Reshaping a minibinder against Brucella suis orotate phosphoribosyltransferase

A loop threonine, flanked by a leucine and a serine, is the landmark of this site on Brucella suis orotate phosphoribosyltransferase, an enzyme of pyrimidine synthesis. The starting binder, a helical protein of 63 residues, gathers several side chains around that loop. All structures and binding outcomes here are computed predictions, and none comes from an assay.

Target sequence: MNTDDVLAVFREAGAILEGHFILTSGLRSPVFLQKARVFMHADKTEKLCKALAEKIRAADLGPIDYVVGPAIGGLIPSYETSRHLGVPSVWVERENGVFRLRRFDVPKGARVVIVEDIVTTGLSIRETIDCMKDLGIEVVAAACIVDRSAGKADVGTRLISLAEYEVPAYPADKLPPELAAIPAVKPGSRNI

Starting binder: SMLEKFRKMKERLKGMSPEELAKNARKLGAEGIELADKADPKDRRQILREIAELMLDVHDEVN

Predicted structure:
């Protein structure tokens, strides 16, 4: 499964929105990824995570004891990927802004792969690695369904991505003409 | 009003790097709760909704 195959799954789910989106930073983007629209479908989730698990095995990382998912975006992909690897999955969740493995006891010295849905800057994976280090857990790699950074994100370890899909962002005063012609909206219209 | 105060506070996030955005959005959320506690019921509900939206939007942007 290559990048184009992954993007076809996302398009089929209606997870790739095109328009003019205003980001919290003030940057403007022609594309917004609604990843939840993919992961609400068990058949699409299975297809993607099976392919990711195959790529993880091909990386020859040695024994993997657990898959670790950063909440919330990583919960579904990490669980499904662990099913195809034949290992248990656990998750980290923020408590007072800091990731914690609050619900699980993972033995010190365990070898884990972190699985995320989408990597933008790698921040969540880096913070998950910090949490694992504090617990004496070895992170052997990270993995994601979509790397939006085109390989530029530093996640703090090896990153195994199923697809690379760079999503451009522009300063509001330097918009391409075709983007400037589209009315700007906030993405994910959670107000209805 | 407390709602206007919160909305002005959100403008501070413009131009921040991803790490700064994540840290300052969490701090701003905590400050917004304090403003909501002082607001009338209509403004309180709106501030809390805008805090929730901010947390989700920032997470999607910086993850």

At the outset, binder L13, G15, V58 and E61 meet the target's L23-T24-S25 loop, while the binder's tail reaches the target stretch from E116 to S124. Replacements are always in the binder. Each mutant is built on and compared with the current lead, initially the starting design.

The first mutant is D57E+V58L in the third helix, written replacement by replacement as D57->E + V58->L. D57 forms a salt bridge with target R190, and V58 rests against target T24. Predicted binding is weaker. No reliable pose emerges, so there are no new contacts to read. Both replacements keep their chemistry but add a carbon, which may crowd a close fit.

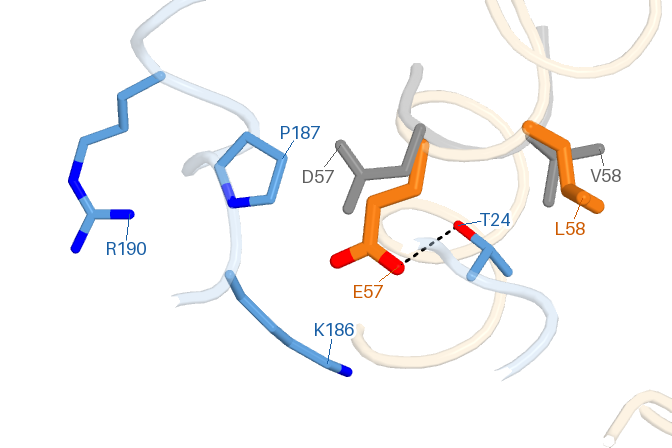
D57->E + V58->L near target T24, K186, P187 and R190, with old side chains gray, new ones orange and target residues blue. Dashes in these pictures mark polar contacts in a single prediction; the text follows the consensus of the predictions, so the two can differ.

K14->I changes a binder loop residue that only grazes target T24 and S25. The mutant outperforms the starting design in silico and becomes the current lead. I14 brushes the same residues and target G26, while binder L56 and D60 lose contact with target R190 and binder E61 stops packing against target S25. These contacts do not explain the gain, though a less flexible side chain might steady the binder's loop.

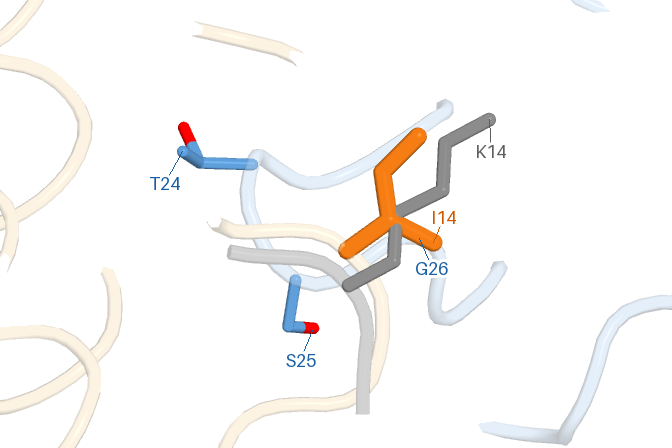
K14->I beside target T24, S25 and G26.

R26->N + N63->L alters the second helix and the tail. R26 lies against target G97, close to the like charge of target R94. N63 hydrogen-bonds to target E116, D117 and S124 and to the backbone of I118, G122 and L123. The pair is computed to be unfavorable. The binder adopts a different pose, with N26 bonding to the backbone of target I72 and L63 just skimming target T24 and T120. Leucine has no side-chain hydrogen bonds to offer, and that loss may outweigh any relief of charge repulsion.

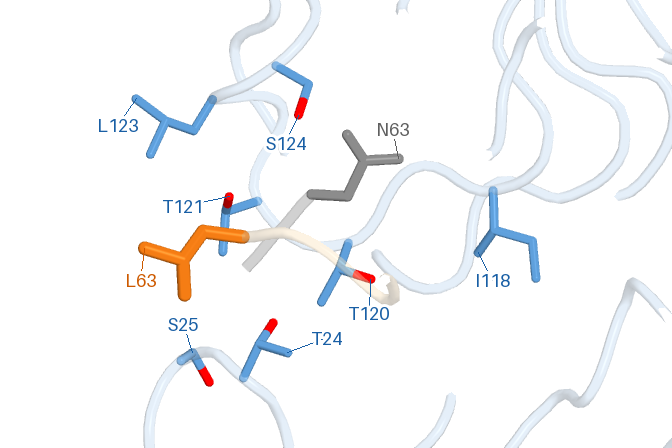
N63->L among target T24, S25, I118, T120, T121, L123 and S124.

In I33->D + D60->W, the second-helix residue I33 has no stable target contact. D60, in the third helix, has a salt bridge to target K35 and a backbone hydrogen bond to target T120. Predicted binding is stronger, and both replacements enter the current lead. D33 stays clear of the target, but W60 nestles against target F32, L33, I118, R148 and V167, and its backbone bonds to T120 and R148. Binder L21 now meets target T24, and binder H59 bonds to target D117 as N63 lets go of it. Burying a large ring in a mostly nonpolar pocket probably repays the lost salt bridge, although W60 is never tested apart from D33.

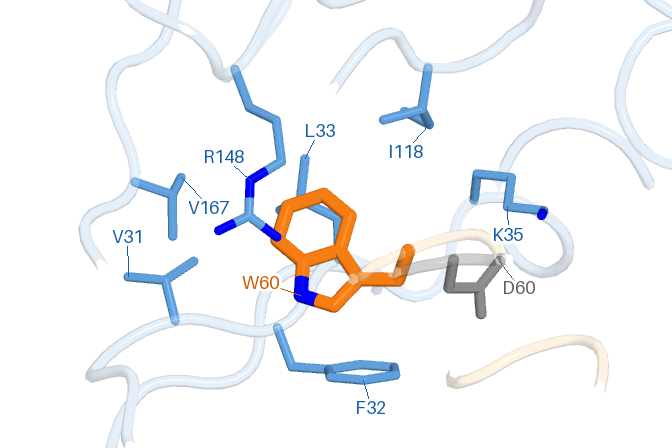
D60->W with target V31, F32, L33, K35, I118, R148 and V167.

E53->L + E61->I replaces two acids in the third helix. E53 hardly reaches target G188, whereas E61 lies against target L23 and hydrogen-bonds to S25 and to the backbone of T24 and S25. This is a much poorer predicted binder, with no dependable pose. A carboxylate suits a loop that presents backbone NH groups and a hydroxyl. Isoleucine can accept bonds from neither, making position 61 the likelier cause.

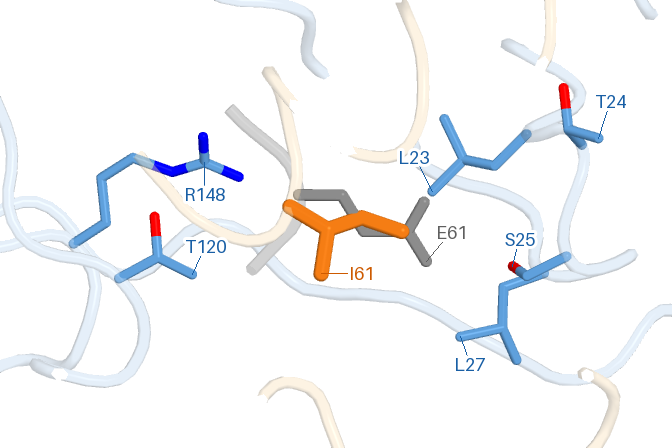
E61->I near target L23, T24, S25, L27, T120 and R148.

W60->Y + E61->L changes the tryptophan in the target's F32 pocket and the glutamate bonded to its T24 loop. The combination is predicted to weaken binding greatly. Y60 keeps target F32, L33 and R148 and adds a bond to the L33 backbone, but no longer reaches I118 or V167. L61 sits against target L23, T24 and S25 without hydrogen bonds, and binder L21 and V58 slip off T24. Touching the loop appears to be no substitute for bonding to it, though the smaller ring may share the blame.

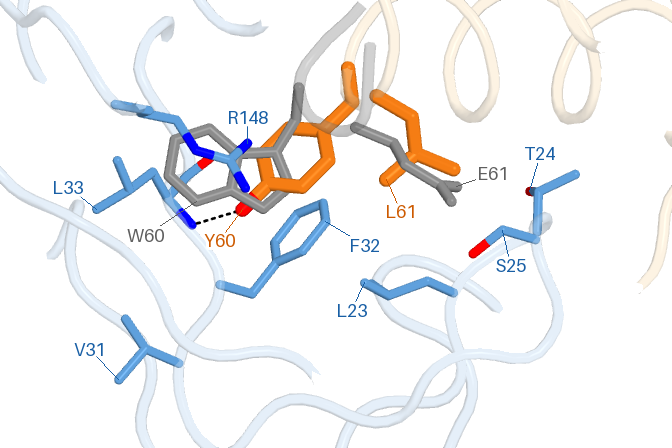
W60->Y + E61->L with target L23, T24, S25, V31, F32, L33 and R148.

H59->E + W60->M exchanges the histidine bonded to target D117, along with the neighboring pocket-filling tryptophan. The mutant underperforms the current lead in silico. E59 finds no lasting partner, as might be expected of an acid placed near an acid. M60 touches target L33, K35 and I118 but gives up packing with F32, R148 and V167. Binder N63 also loses its bonds to target E116, I118 and S124. Either replacement could be loosening the tail.

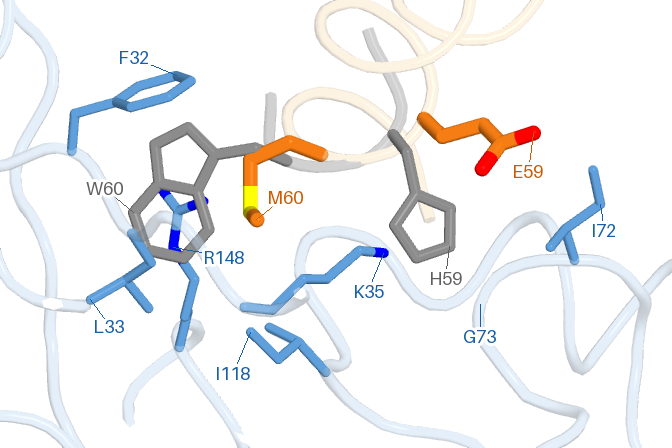
H59->E + W60->M near target F32, L33, K35, I72, G73, I118 and R148.

Next comes G15->L + L56->K. G15, in the binder's loop, makes a backbone-to-backbone hydrogen bond with target S25, and third-helix L56 lightly touches target K35. Predicted binding is far weaker. L15 keeps the backbone bond, K56 has no consistent contact, and binder H59 no longer packs against target D117. Such small changes leave the size of the drop unexplained. Leucine may strain a turn suited to glycine, or K56 may be repelled by target K35.

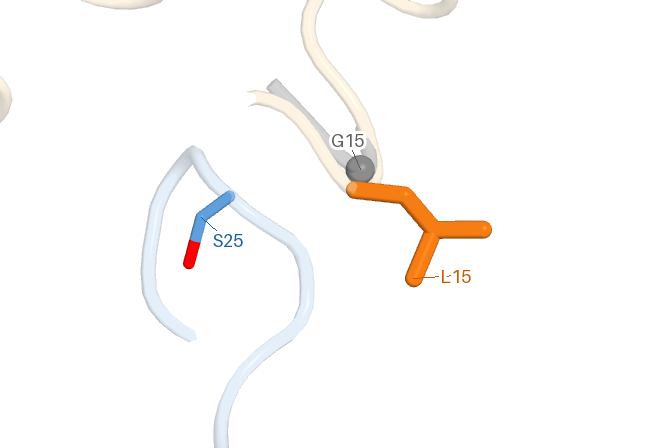
G15->L beside target S25.

P18->A + E61->D removes a second-helix proline that leans on target T121 and shortens the glutamate bonded to target T24 and S25. The pair is computed to be highly unfavorable, and no trustworthy pose is found. Aspartate keeps the charge, so reach may matter as well at position 61, but losing the proline could also be responsible.

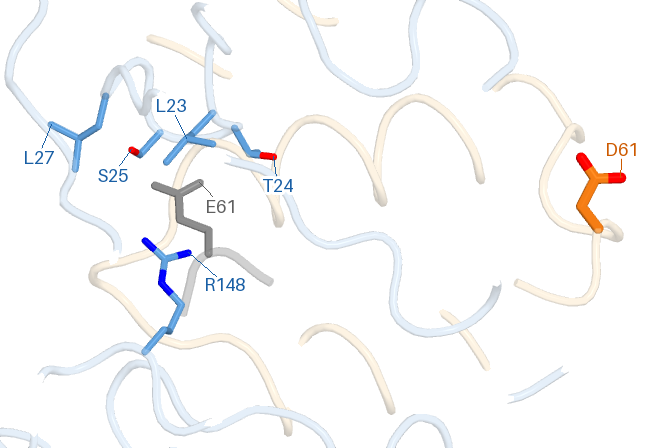
E61->D overlaid on the current lead's pose, with target L23, T24, S25, L27 and R148.

V62->K + N63->H changes the end of the chain. The V62 backbone bonds to target T121, and N63 bonds to target E116 and S124 and the backbone of I118, G122 and L123. In silico, the mutant underperforms by a wide margin. It has no well-defined pose. A plausible reading is that the tail sits in too tight a space for a long cation and a ring.

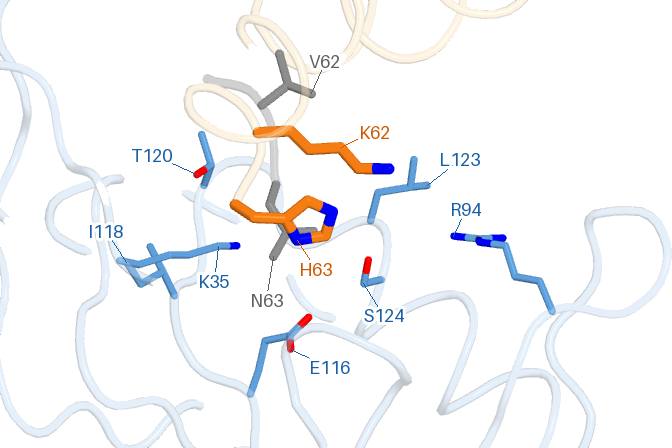
V62->K + N63->H among target K35, R94, E116, I118, T120, L123 and S124.

L21->N is a single replacement in the second helix, where the leucine lies against target T24. It is predicted to weaken binding sharply, and the binder's placement becomes uncertain. Asparagine is similar in size but polar, which suggests that this position needs a nonpolar side chain, whether to cover the threonine's methyl group or to hold the binder's helices together.

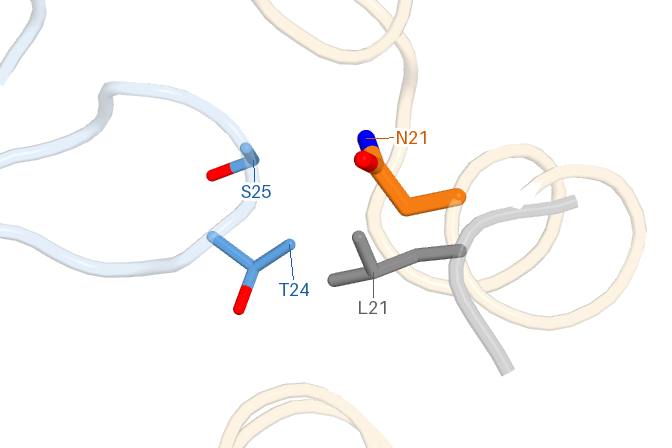
L21->N beside target T24 and S25.

L21->K + E53->M changes that same leucine on target T24, together with the glutamate at the fringe of target G188. The result is a far poorer predicted binder, again without a credible pose. A charged group at position 21 probably fails for the same reason as the amide, although a contribution from M53 cannot be excluded.

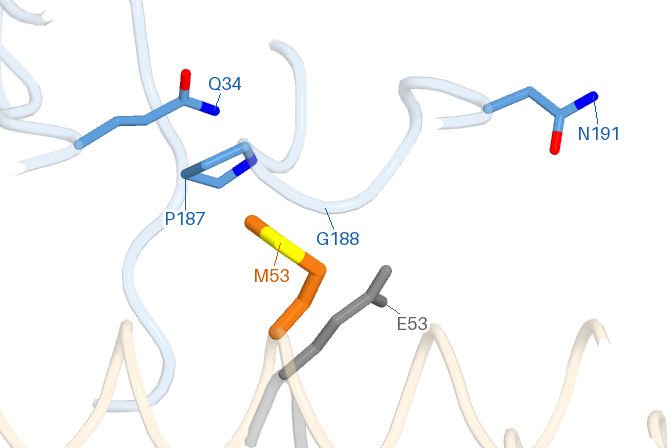
E53->M near target Q34, P187, G188 and N191.

L13->R + L56->A replaces a first-helix leucine resting on target T24 and the leucine that brushes target K35. Predicted binding is essentially unchanged, and the current lead stays. R13 keeps the T24 contact and adds hydrogen bonds to its side chain and backbone, while A56 makes no regular contact. The pose shifts, bringing binder A22 onto target T121 and L123 and binder D57 onto T24, while binder P18 and L21 lose their contacts. Gains and losses seem to cancel.

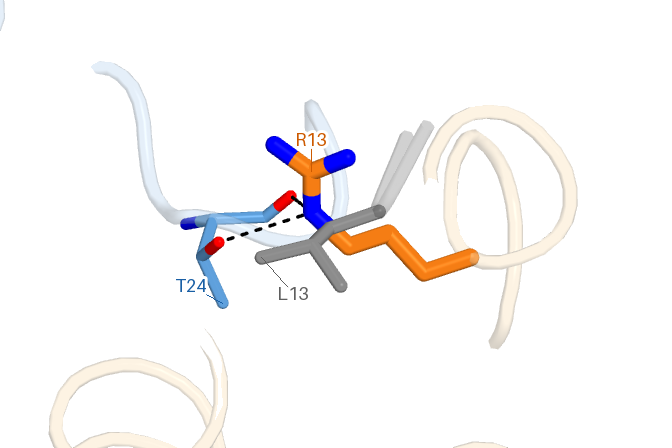
L13->R beside target T24.

E61->R, on its own, reverses the charge of the residue bonded to target T24 and S25. This is computed to be strongly unfavorable, and no convincing pose remains. Arginine donates hydrogen bonds where the loop appears to need an acceptor, and it would bring positive charge near target R148. With no accompanying replacement, this is the clearest evidence for glutamate here.

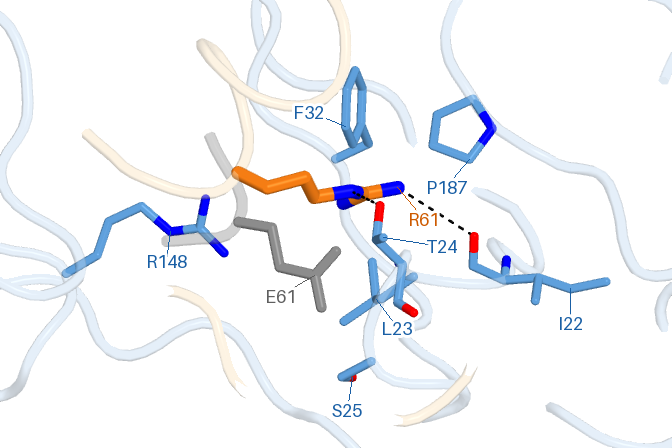
E61->R with target I22, L23, T24, S25, F32, R148 and P187.

E53->D + L56->Q alters two third-helix residues that make only glancing contact, with target G188 and K35 respectively. The mutant is a better predicted binder and takes over as the current lead. D53 has no persistent contact, and Q56 grazes target Q34 and K35. A neutral polar group may suit this polar rim, but the contacts are too faint to explain the gain or to credit either replacement.

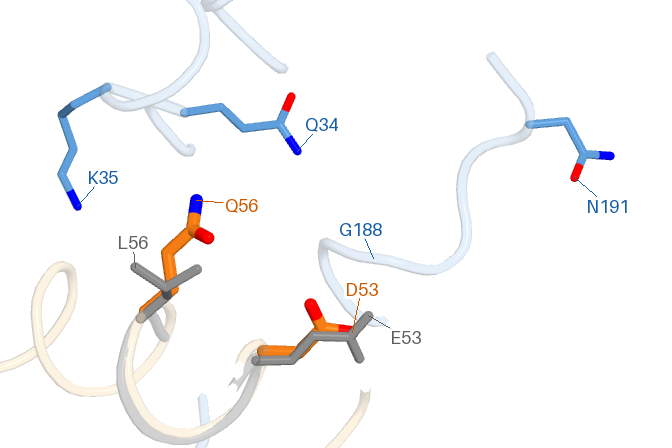
E53->D + L56->Q near target Q34, K35, G188 and N191.

In D57->I + N63->D, the aspartate now rests on target F32, and the asparagine holds its bonds to target E116, I118, G122, L123 and S124. Predicted binding is much weaker. I57 spreads across target L23, F32 and P187, but D63 loses the bonds to E116, I118 and S124, keeping backbone links to T121 through L123. Aspartate lacks the amide's donor group and puts negative charge near target E116 and D117, a likely cost that extra packing does not repay. Binder R49 also approaches the like charge of target R190.

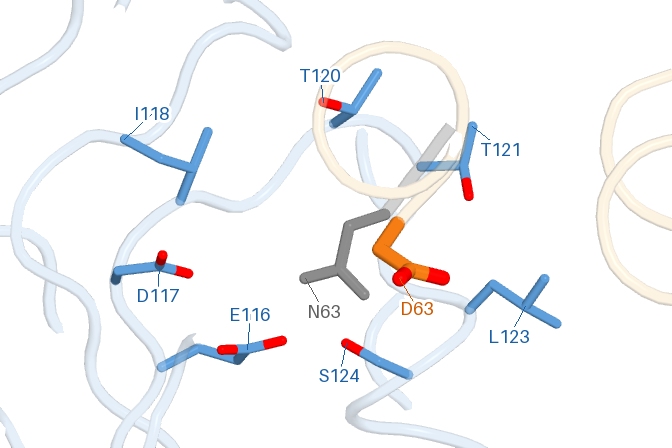
N63->D among target E116, D117, I118, T120, T121, L123 and S124.

The best design overall carries K14->I + I33->D + E53->D + L56->Q + D60->W. It is a far better predicted binder than the starting design, and its interface is modelled with confidence.

Final binder: SMLEKFRKMKERLIGMSPEELAKNARKLGAEGDELADKADPKDRRQILREIADLMQDVHWEVN

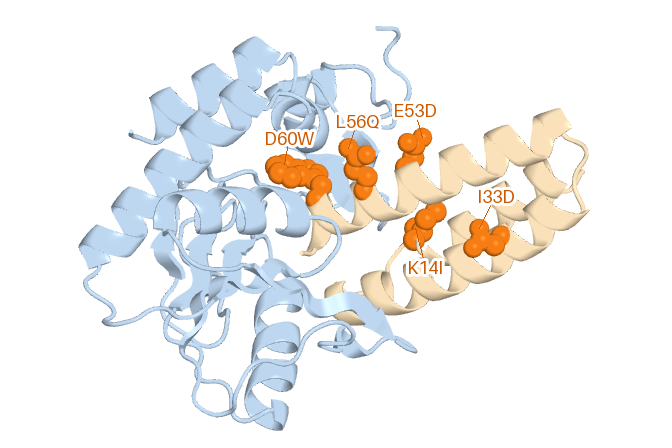
The whole final complex, with the target pale blue, the binder pale orange and side chains that differ from the start as orange spheres.

The predictions favor an interface carried by binder positions 59 to 63, supported by position 21. Single replacements give the firmest guidance: glutamate at 61 to accept hydrogen bonds from the target's T24-S25 loop, leucine at 21 against T24, and isoleucine over lysine at 14. Paired replacements point, less certainly, to tryptophan at 60 for the pocket of target F32, L33, I118 and V167, histidine at 59 beside target D117, and asparagine at 63 to bond with target E116 and S124. They also favor keeping binder G15, P18, D57, V58 and V62, with D53 and Q56 together at the rim. The computed outcomes argue against polar side chains at 21, smaller ones at 60, acids at 59 or 63, and any trade of the hydrogen bonds at 61 and 63 for nonpolar contact.